# Side-chain choices in a minibinder against a Vagococcus salmoninarum protein

The target is the protein-glutamine gamma-glutamyltransferase-like C-terminal domain-containing protein from Vagococcus salmoninarum.

Target sequence: MSELVRWYWLLLRNKWFPPKEFQHAYYRLLKQLERLIPRERNQTLADYVKLLSLKNPDWEKPLQRLTTTYEQAYYSQVSSQPFSPQSKNDFLASIRLGIKEQHQQYYQKLPFHQNKAKKDR

Starting binder sequence: SDDDKLLNGGYSLREVKEFLALAEALLKGVKKDDDDEEAIKKLKKIIKKLKKIKKNGASFEEFMKVIKELMKVILKIA

The two are predicted to dock like this:
């Protein structure tokens, strides 16, 4: 399945079948992000968010808040956590930014566009 | 498989079929939950264009234009 199509399905699934459990939804988002922009084996989540924020500063706030929420629940040994309104907004914003970045990468990976992208630099 | 065959624009028939399936699922969902007449109209046009691309192929630019149109509809309603 095309990576771009996977991002669109993640967005539509979020709309039609909203995740009830934050930890599971965050984990799925993280794995989708790691497919988009690789995370180093020893890279902390905080450092990974900084890496994404260098690519696009709009990642910083939604992903920082989501990551903080995830880590606080993990530290407190909470196995199940519902979505807050803020977390729902941050999750949606993160998916939309992922779609934008995946569109850019998809366009760049096609042979025709790869030649054009180098020329436009 | 024939679906993995690259078309003129360097995208595969499988990718066209995946986007078509996505657009058709979105149309069903919009009709059920949102009933947004403008979105339904745009999605029907997008599906028609994707069906033509599936049958005849298209340039990279034409394919990406249709995908961008689909993205705009998805982001509006989701």
């Amino acid at each position: 399945m095309s990576e771009l199509v996977r991002w669109y399905w993640l967005l539509l699934r979020n709309k039609w079948f909203p995740p009830k459990e934050f930890q599971h939804a965050y984990y799925r988002l993280l794995k989708q992000l790691e497919r988009l922009i690789p995370r180093e084996r020893n890279q902390t989540l905080a450092d990974y968010v900084k890496l994404l924020s260098l690519k696009n500063p709009d990642w910083e706030k939604p992903l920082q808040r989501l990551t903080t929420t995830y880590e606080q629940a993990y530290y407190s040994q909470v196995s199940s956590q519902p979505f807050s309104p803020q977390s729902k907004n941050d999750f949606l914003a993160s998916i939309r930014l992922g779609i934008k970045e995946q569109h850019q990468q998809y366009y760049q990976k096609l042979p025709f566009h790869q030649n054009k992208a180098k020329k436009d630099r | 498989s024939d679906d993995d065959k690259l078309l003129n624009g360097g995208y595969s028939l499988r990718e066209v079929k995946e986007f078509l399936a996505l657009a058709e699922a979105l149309l069903k969902g919009v009709k059920k939950d949102d009933d947004d007449e403008e979105a339904i109209k745009k999605l029907k046009k997008i599906i028609k264009k994707l069906k033509k691309i599936k049958k005849n192929g298209a340039s990279f630019e034409e394919f990406m234009k249709v995908i961008k149109e689909l993205m705009k509809v998805i982001l509006k309603i989701a």

The complexes described here are computer models, and every binding outcome is a prediction drawn from them, not a measurement.

## Helix 3 and the end of helix 1

The first variant is Met71Ile, in the binder's helix 3, where the methionine lies against target Tyr8, Ile99 and His103. The predicted affinity with Met71Ile falls far below that of the starting design, which remains the baseline. No reliable bound arrangement emerges, so there are no new contacts to interpret. One possibility is that isoleucine, which branches right beside the backbone, puts bulk where this site has little room.

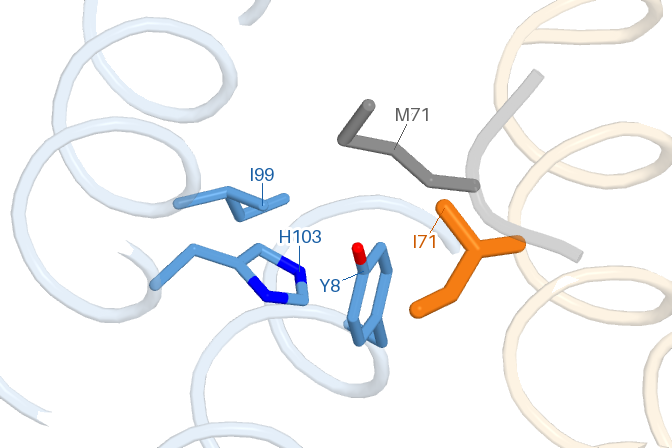
Met71Ile beside target Tyr8, Ile99 and His103, with the old side chain in gray, the new one in orange and target residues in blue. Here and below, any dashes link polar atoms that lie close in one sampled model; the description keeps to bonds found in a majority of the models.

Next, Asp34Glu in helix 1 is paired with Glu61Asp in helix 3. Binder Asp34 forms a salt bridge with target Lys15, while binder Glu61 rests on target Phe112. With both mutations applied, binding is presumably reduced, and neither is kept. The salt bridge survives, but the shorter Asp61 has no lasting contact, and packing is also lost at target Tyr106, Ile99 and Lys15. Both charges are conserved, so side-chain reach may be the issue, though either mutation could be responsible.

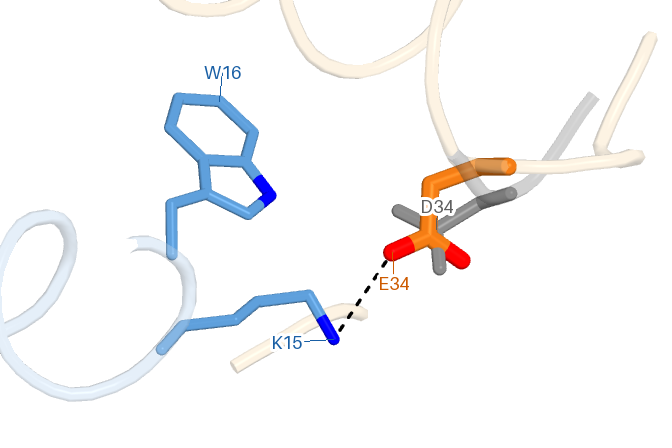
Asp34Glu with target Lys15 and Trp16.

Phe60Val and Phe63Tyr arrive together in helix 3. Binder Phe60 sits against target Tyr107 and Leu110, and binder Phe63 against target Tyr106. Judged against the baseline, the pair confers improved predicted binding, and this variant becomes the new baseline.

Val60 now meets target Leu110 and Pro111, and binder Met64 also reaches that leucine. Tyr63 keeps the ring contact with target Tyr106 and adds a hydrogen bond to it. The smaller valine may settle more easily against the target's loop, or the added hydroxyl may help, but this variant cannot separate the two.

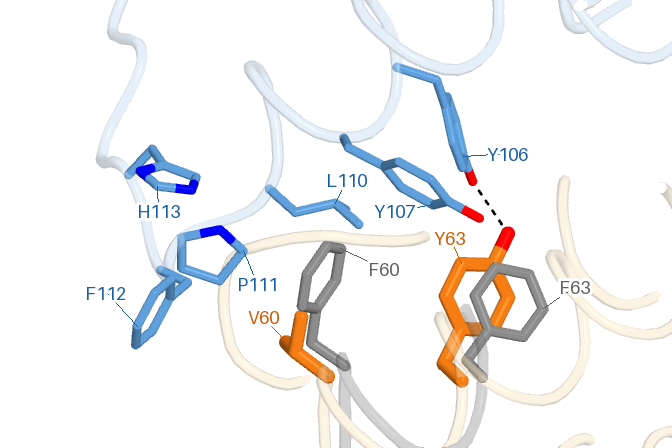
Phe60Val and Phe63Tyr with target Tyr106, Tyr107, Leu110, Pro111 and Phe112.

Another pair combines Asn8Val, in a binder loop, with Asp33Ile in helix 1. The asparagine only grazes target Pro111, as the aspartate does target Trp16. When these mutations are applied, the association should weaken, so the baseline stands. Val8 finds no consistent partner, while Ile33 leans on target Trp16. Despite some gains elsewhere, binder Ile74 loses target Leu11, which may outweigh the added packing. The cost cannot be assigned to either mutation alone.

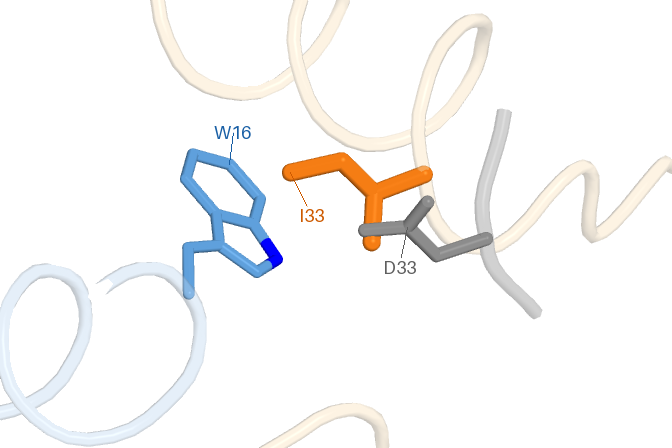
Asp33Ile next to target Trp16.

Met71Pro returns to the binder methionine that touches target Tyr8, Ile99 and His103. The computed affinity with Met71Pro roughly equals that of the baseline, and methionine stays. Proline retains target Tyr8 and His103 but not Ile99, while binder Ala78 trades its packing against target Lys15 for a backbone hydrogen bond to target Arg96. Proline usually strains a helix, so this tolerance is surprising. It suggests that a long hydrophobic side chain is not essential here.

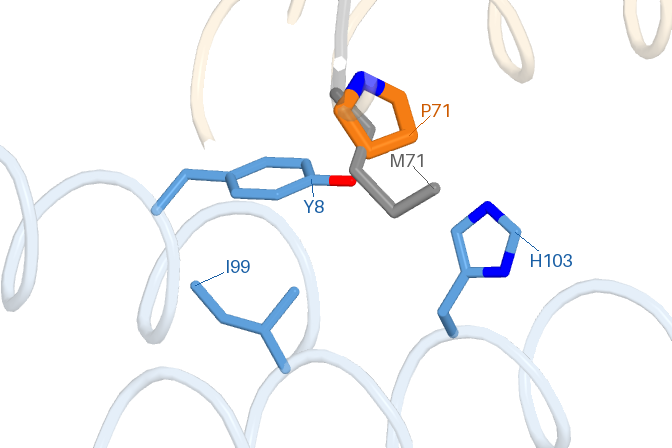
Met71Pro with target Tyr8, Ile99 and His103.

## Around target Leu11, Leu12 and Trp16

Asp33His changes only the binder aspartate that brushes target Trp16. With histidine in place, binding is presumably reduced, and the mutation is dropped. Binder His33 and Val30 both lie against the tryptophan, and binder Asp34 hydrogen-bonds to it. However, binder Ile74 and Ala78 lose their packing against target Leu11 and Lys15, respectively. Both variants at position 33 thus gain around the tryptophan and lose at the leucine, hinting that extra contact here unsettles the end of helix 3.

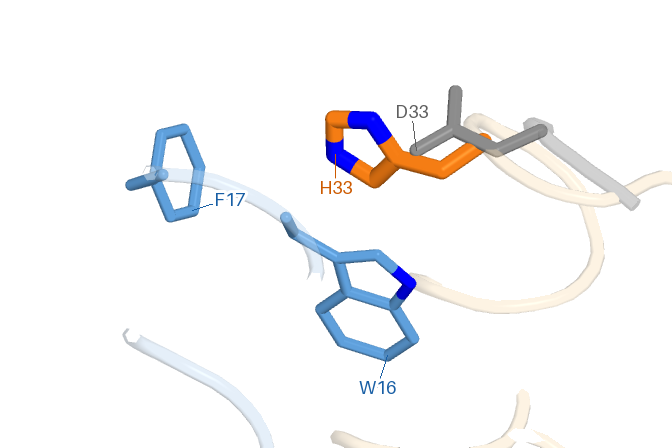
Asp33His with target Trp16 and Phe17.

Leu75Tyr and Ala78Thr alter the binder's C-terminal end. Leu75 rests on target Arg96 and makes a backbone hydrogen bond to it, while Ala78 touches target Leu11 and Lys15. Compared with the baseline, the pair confers diminished binding in the model and is not carried forward. Tyr75 spreads over target Leu11, Arg96 and Ile99, Thr78 hydrogen-bonds to the arginine, and binder Met71 loses target Ile99. The mostly richer contacts do not explain the result, though either larger side chain might crowd this end.

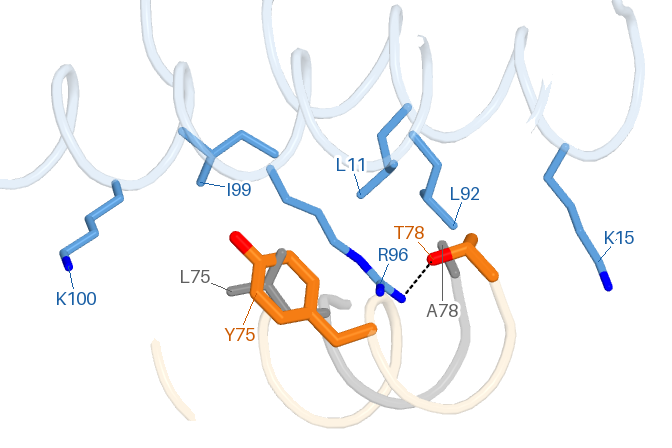
Leu75Tyr and Ala78Thr with target Leu11, Lys15, Arg96 and Ile99.

Leu22Trp replaces a helix 1 leucine nestled against target Tyr8 and Trp9. When Leu22Trp is applied, the hold on the target should weaken sharply, so leucine is retained. The variant cannot be placed on the target with confidence. A reasonable guess is that the rigid indole is too large for a space already bordered by aromatic rings.

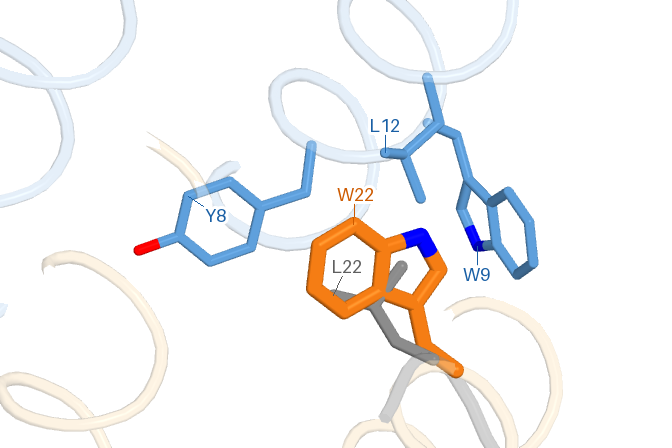
Leu22Trp, overlaid on the earlier design's pose, with target Tyr8, Trp9 and Leu12.

One helical turn along, Leu26Thr replaces a binder leucine that contacts target Leu12 and Trp16. The predicted affinity conferred by Leu26Thr exceeds that of the baseline, and the mutation is carried forward.

Threonine only skims those residues, and the binder shifts on the target. Binder Asp33 now meets target Trp16, binder Met71 reaches target Leu4, and binder Ile74 reaches target Leu12. In exchange, binder Phe19, Tyr63 and Met71 give up packing against target Tyr8, Tyr106 and Ile99, respectively. The benefit probably comes from a smaller side chain letting the helices reseat, since threonine itself makes so little contact.

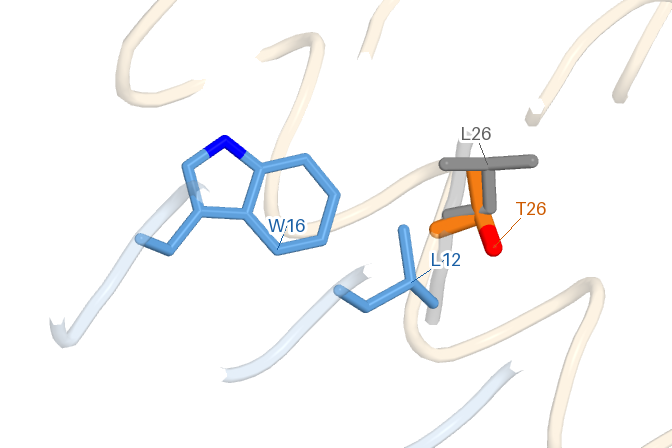
Leu26Thr with target Leu12 and Trp16.

Ala78Tyr changes the binder's terminal residue, which currently touches target Leu11 and Lys15 and makes a backbone hydrogen bond to target Arg96. With Ala78Tyr applied, binding is expected to be greatly reduced, and alanine stays. The tyrosine lies against target Leu11, Leu12, Lys15 and Leu92 and hydrogen-bonds to the target backbone. Meanwhile, binder Ile74 and Leu75 lose target Leu12 and Tyr8, respectively, and binder Glu15 loses its hydrogen bond to target Tyr106. Accommodating the ring seems to disturb the wider interface.

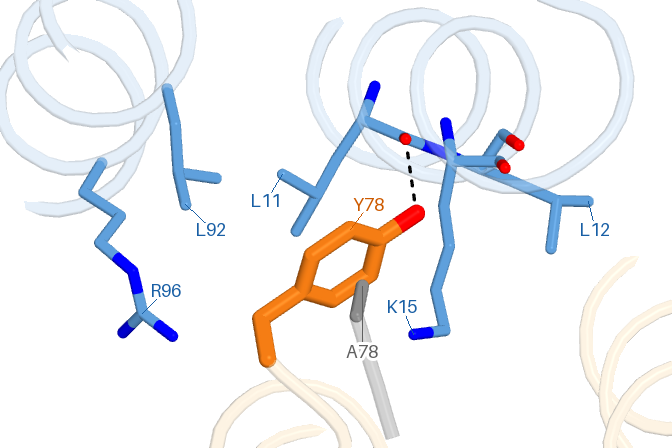
Ala78Tyr with target Leu11, Leu12, Lys15, Leu92 and Arg96.

## The loop before helix 3 and target Tyr106

Gly57Ile falls in a binder loop, where the glycine has no regular contact with the target. Judged against the baseline, Gly57Ile confers essentially no change in predicted binding and is left out. Isoleucine finds no partner either. Gains near target His103, Tyr106 and Phe112 come with losses at target Trp16 and Arg96, and these may simply cancel.

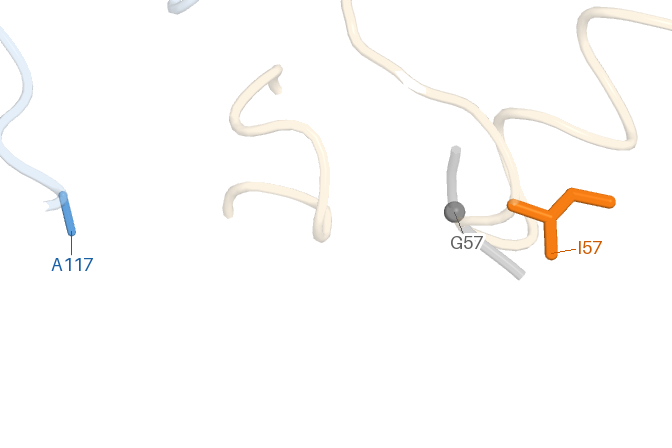
Gly57Ile with target Ala117.

Tyr63Trp enlarges a binder ring that, since the shift in pose, only lightly touches target Tyr106. When Tyr63Trp is applied, binding should persist about unchanged, so the baseline keeps tyrosine. The tryptophan hydrogen-bonds to target Tyr106, binder Val60 picks up target Phe112, and binder Ile77 loses target Trp16. This position appears to accept either aromatic hydrogen-bond donor.

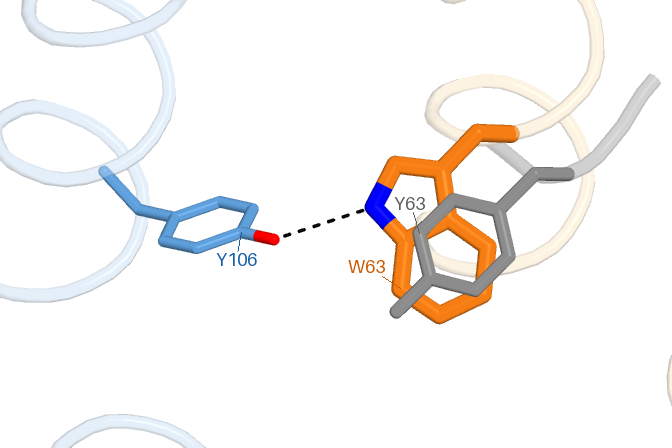
Tyr63Trp beside target Tyr106.

## From target Leu4 and Tyr8 to the binder's C-terminus

Phe19Ile removes a helix 1 ring that covers target Leu4 and Val5. The modelled affinity with Phe19Ile trails that of the baseline, and phenylalanine is kept. Isoleucine holds on to target Val5 but not Leu4. Hydrophobic character alone is apparently insufficient, and the ring's reach is likely what matters.

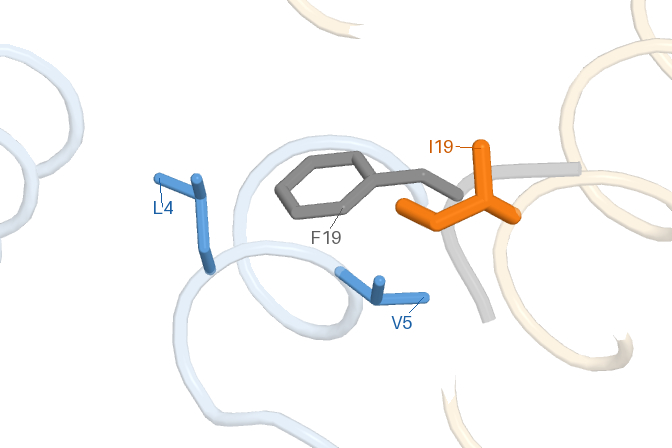
Phe19Ile with target Leu4 and Val5.

Met71His revisits the binder methionine, which by now lies against target Leu4, Tyr8 and His103. With Met71His applied, binding is presumably enhanced, and this becomes the baseline.

Histidine stays against target Tyr8 and His103 and adds a hydrogen bond to the tyrosine. Binder Phe19 regains target Tyr8, and both it and binder Tyr63 settle against target Tyr106, although binder Ile74 and Leu75 lose some packing. A flat, polar ring plausibly suits these aromatic neighbours, offering a hydrogen bond that the methionine and proline did not make, without isoleucine's branch beside the backbone.

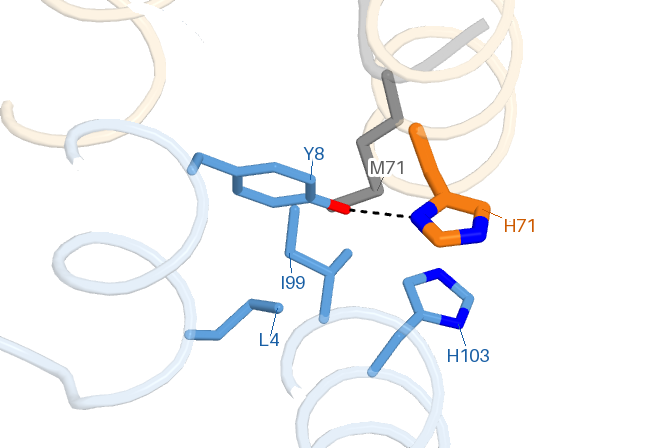
Met71His with target Leu4, Tyr8, Ile99 and His103.

Lys68Ile changes a helix 3 lysine that runs along target Tyr107. Set against the baseline, Lys68Ile confers no appreciable change in computed binding and is not adopted. Isoleucine makes only glancing contact with target His103. Binder Thr26 gains packing against target Trp16, while binder Ala78 loses its backbone hydrogen bond to target Arg96. The lysine's contact therefore looks dispensable.

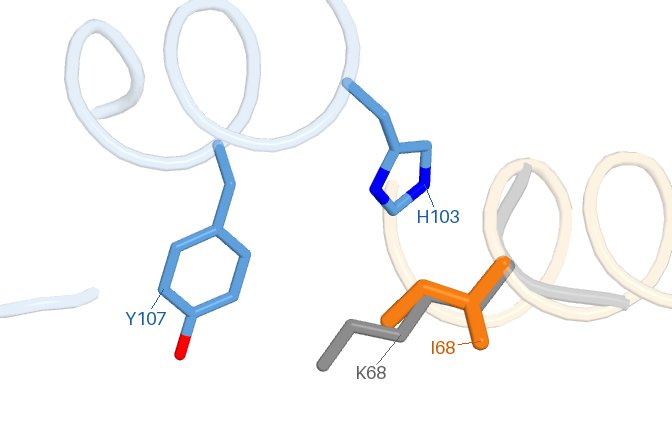
Lys68Ile with target His103 and Tyr107.

Ala78Tyr now appears on the baseline containing His71. As before, the alanine touches target Leu11 and Lys15 and makes a backbone hydrogen bond to target Arg96. When Ala78Tyr is applied here, the interaction should weaken, and the baseline holds. The tyrosine contacts target Leu11, Leu12, Lys15 and Trp16 and hydrogen-bonds to the tryptophan. The bond to the arginine disappears, however, and binder His71 loses its packing against target Tyr8. In both backgrounds, the ring seems to gain local contacts at the expense of more useful ones.

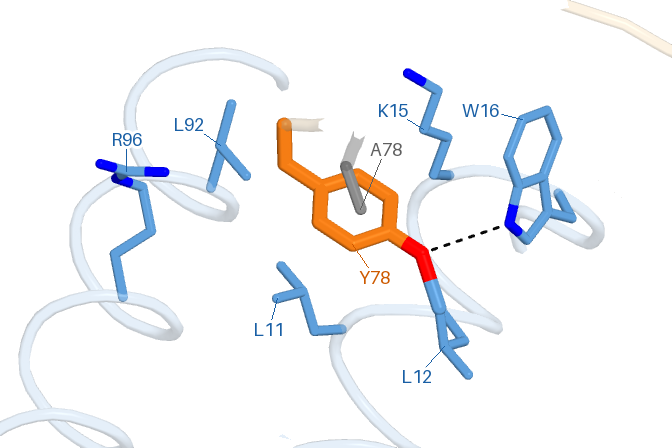
Ala78Tyr with target Leu11, Leu12, Lys15, Trp16 and Arg96.

## The whole interface

The best design overall carries Leu26Thr, Phe60Val, Phe63Tyr and Met71His. It is predicted to bind far better than the starting design, and its interface is modelled with confidence.

Final binder sequence: SDDDKLLNGGYSLREVKEFLALAEATLKGVKKDDDDEEAIKKLKKIIKKLKKIKKNGASVEEYMKVIKELHKVILKIA

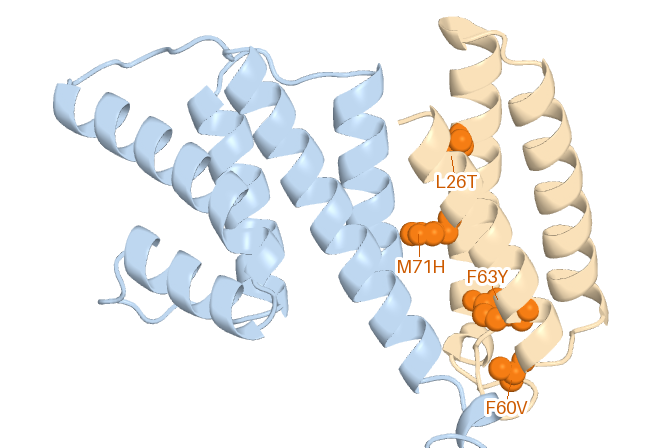
The final complex, with the target in pale blue, the binder in pale orange and side chains that differ from the start as orange spheres.

On binder helix 1, the predictions favor a broad hydrophobic ring at position 19, spanning target Leu4, Val5, Tyr8 and Tyr106. They also favor a leucine-sized residue at 22, against target Tyr8 and Trp9, and a smaller one such as threonine at 26. Binder Glu15 hydrogen-bonds to target Tyr106 and binder Asp34 pairs with target Lys15, though neither contribution is tested alone.

On helix 3, the predictions favor histidine at 71, against target Tyr8 and His103. They also favor the combination of a compact valine at 60, by target Leu110 and Pro111, with a hydrogen-bonding aromatic at 63, facing target Tyr106. Binder positions 57 and 68 appear indifferent to isoleucine, while the terminal position 78 does best with alanine among the residues tried.

The models argue against isoleucine at binder position 19 or 71, tryptophan at 22, bulkier replacements for Asp33 and tyrosine at 78. On this target, a larger side chain often gains contacts of its own while predicted binding falls, so judge each mutation by how both helices sit afterwards.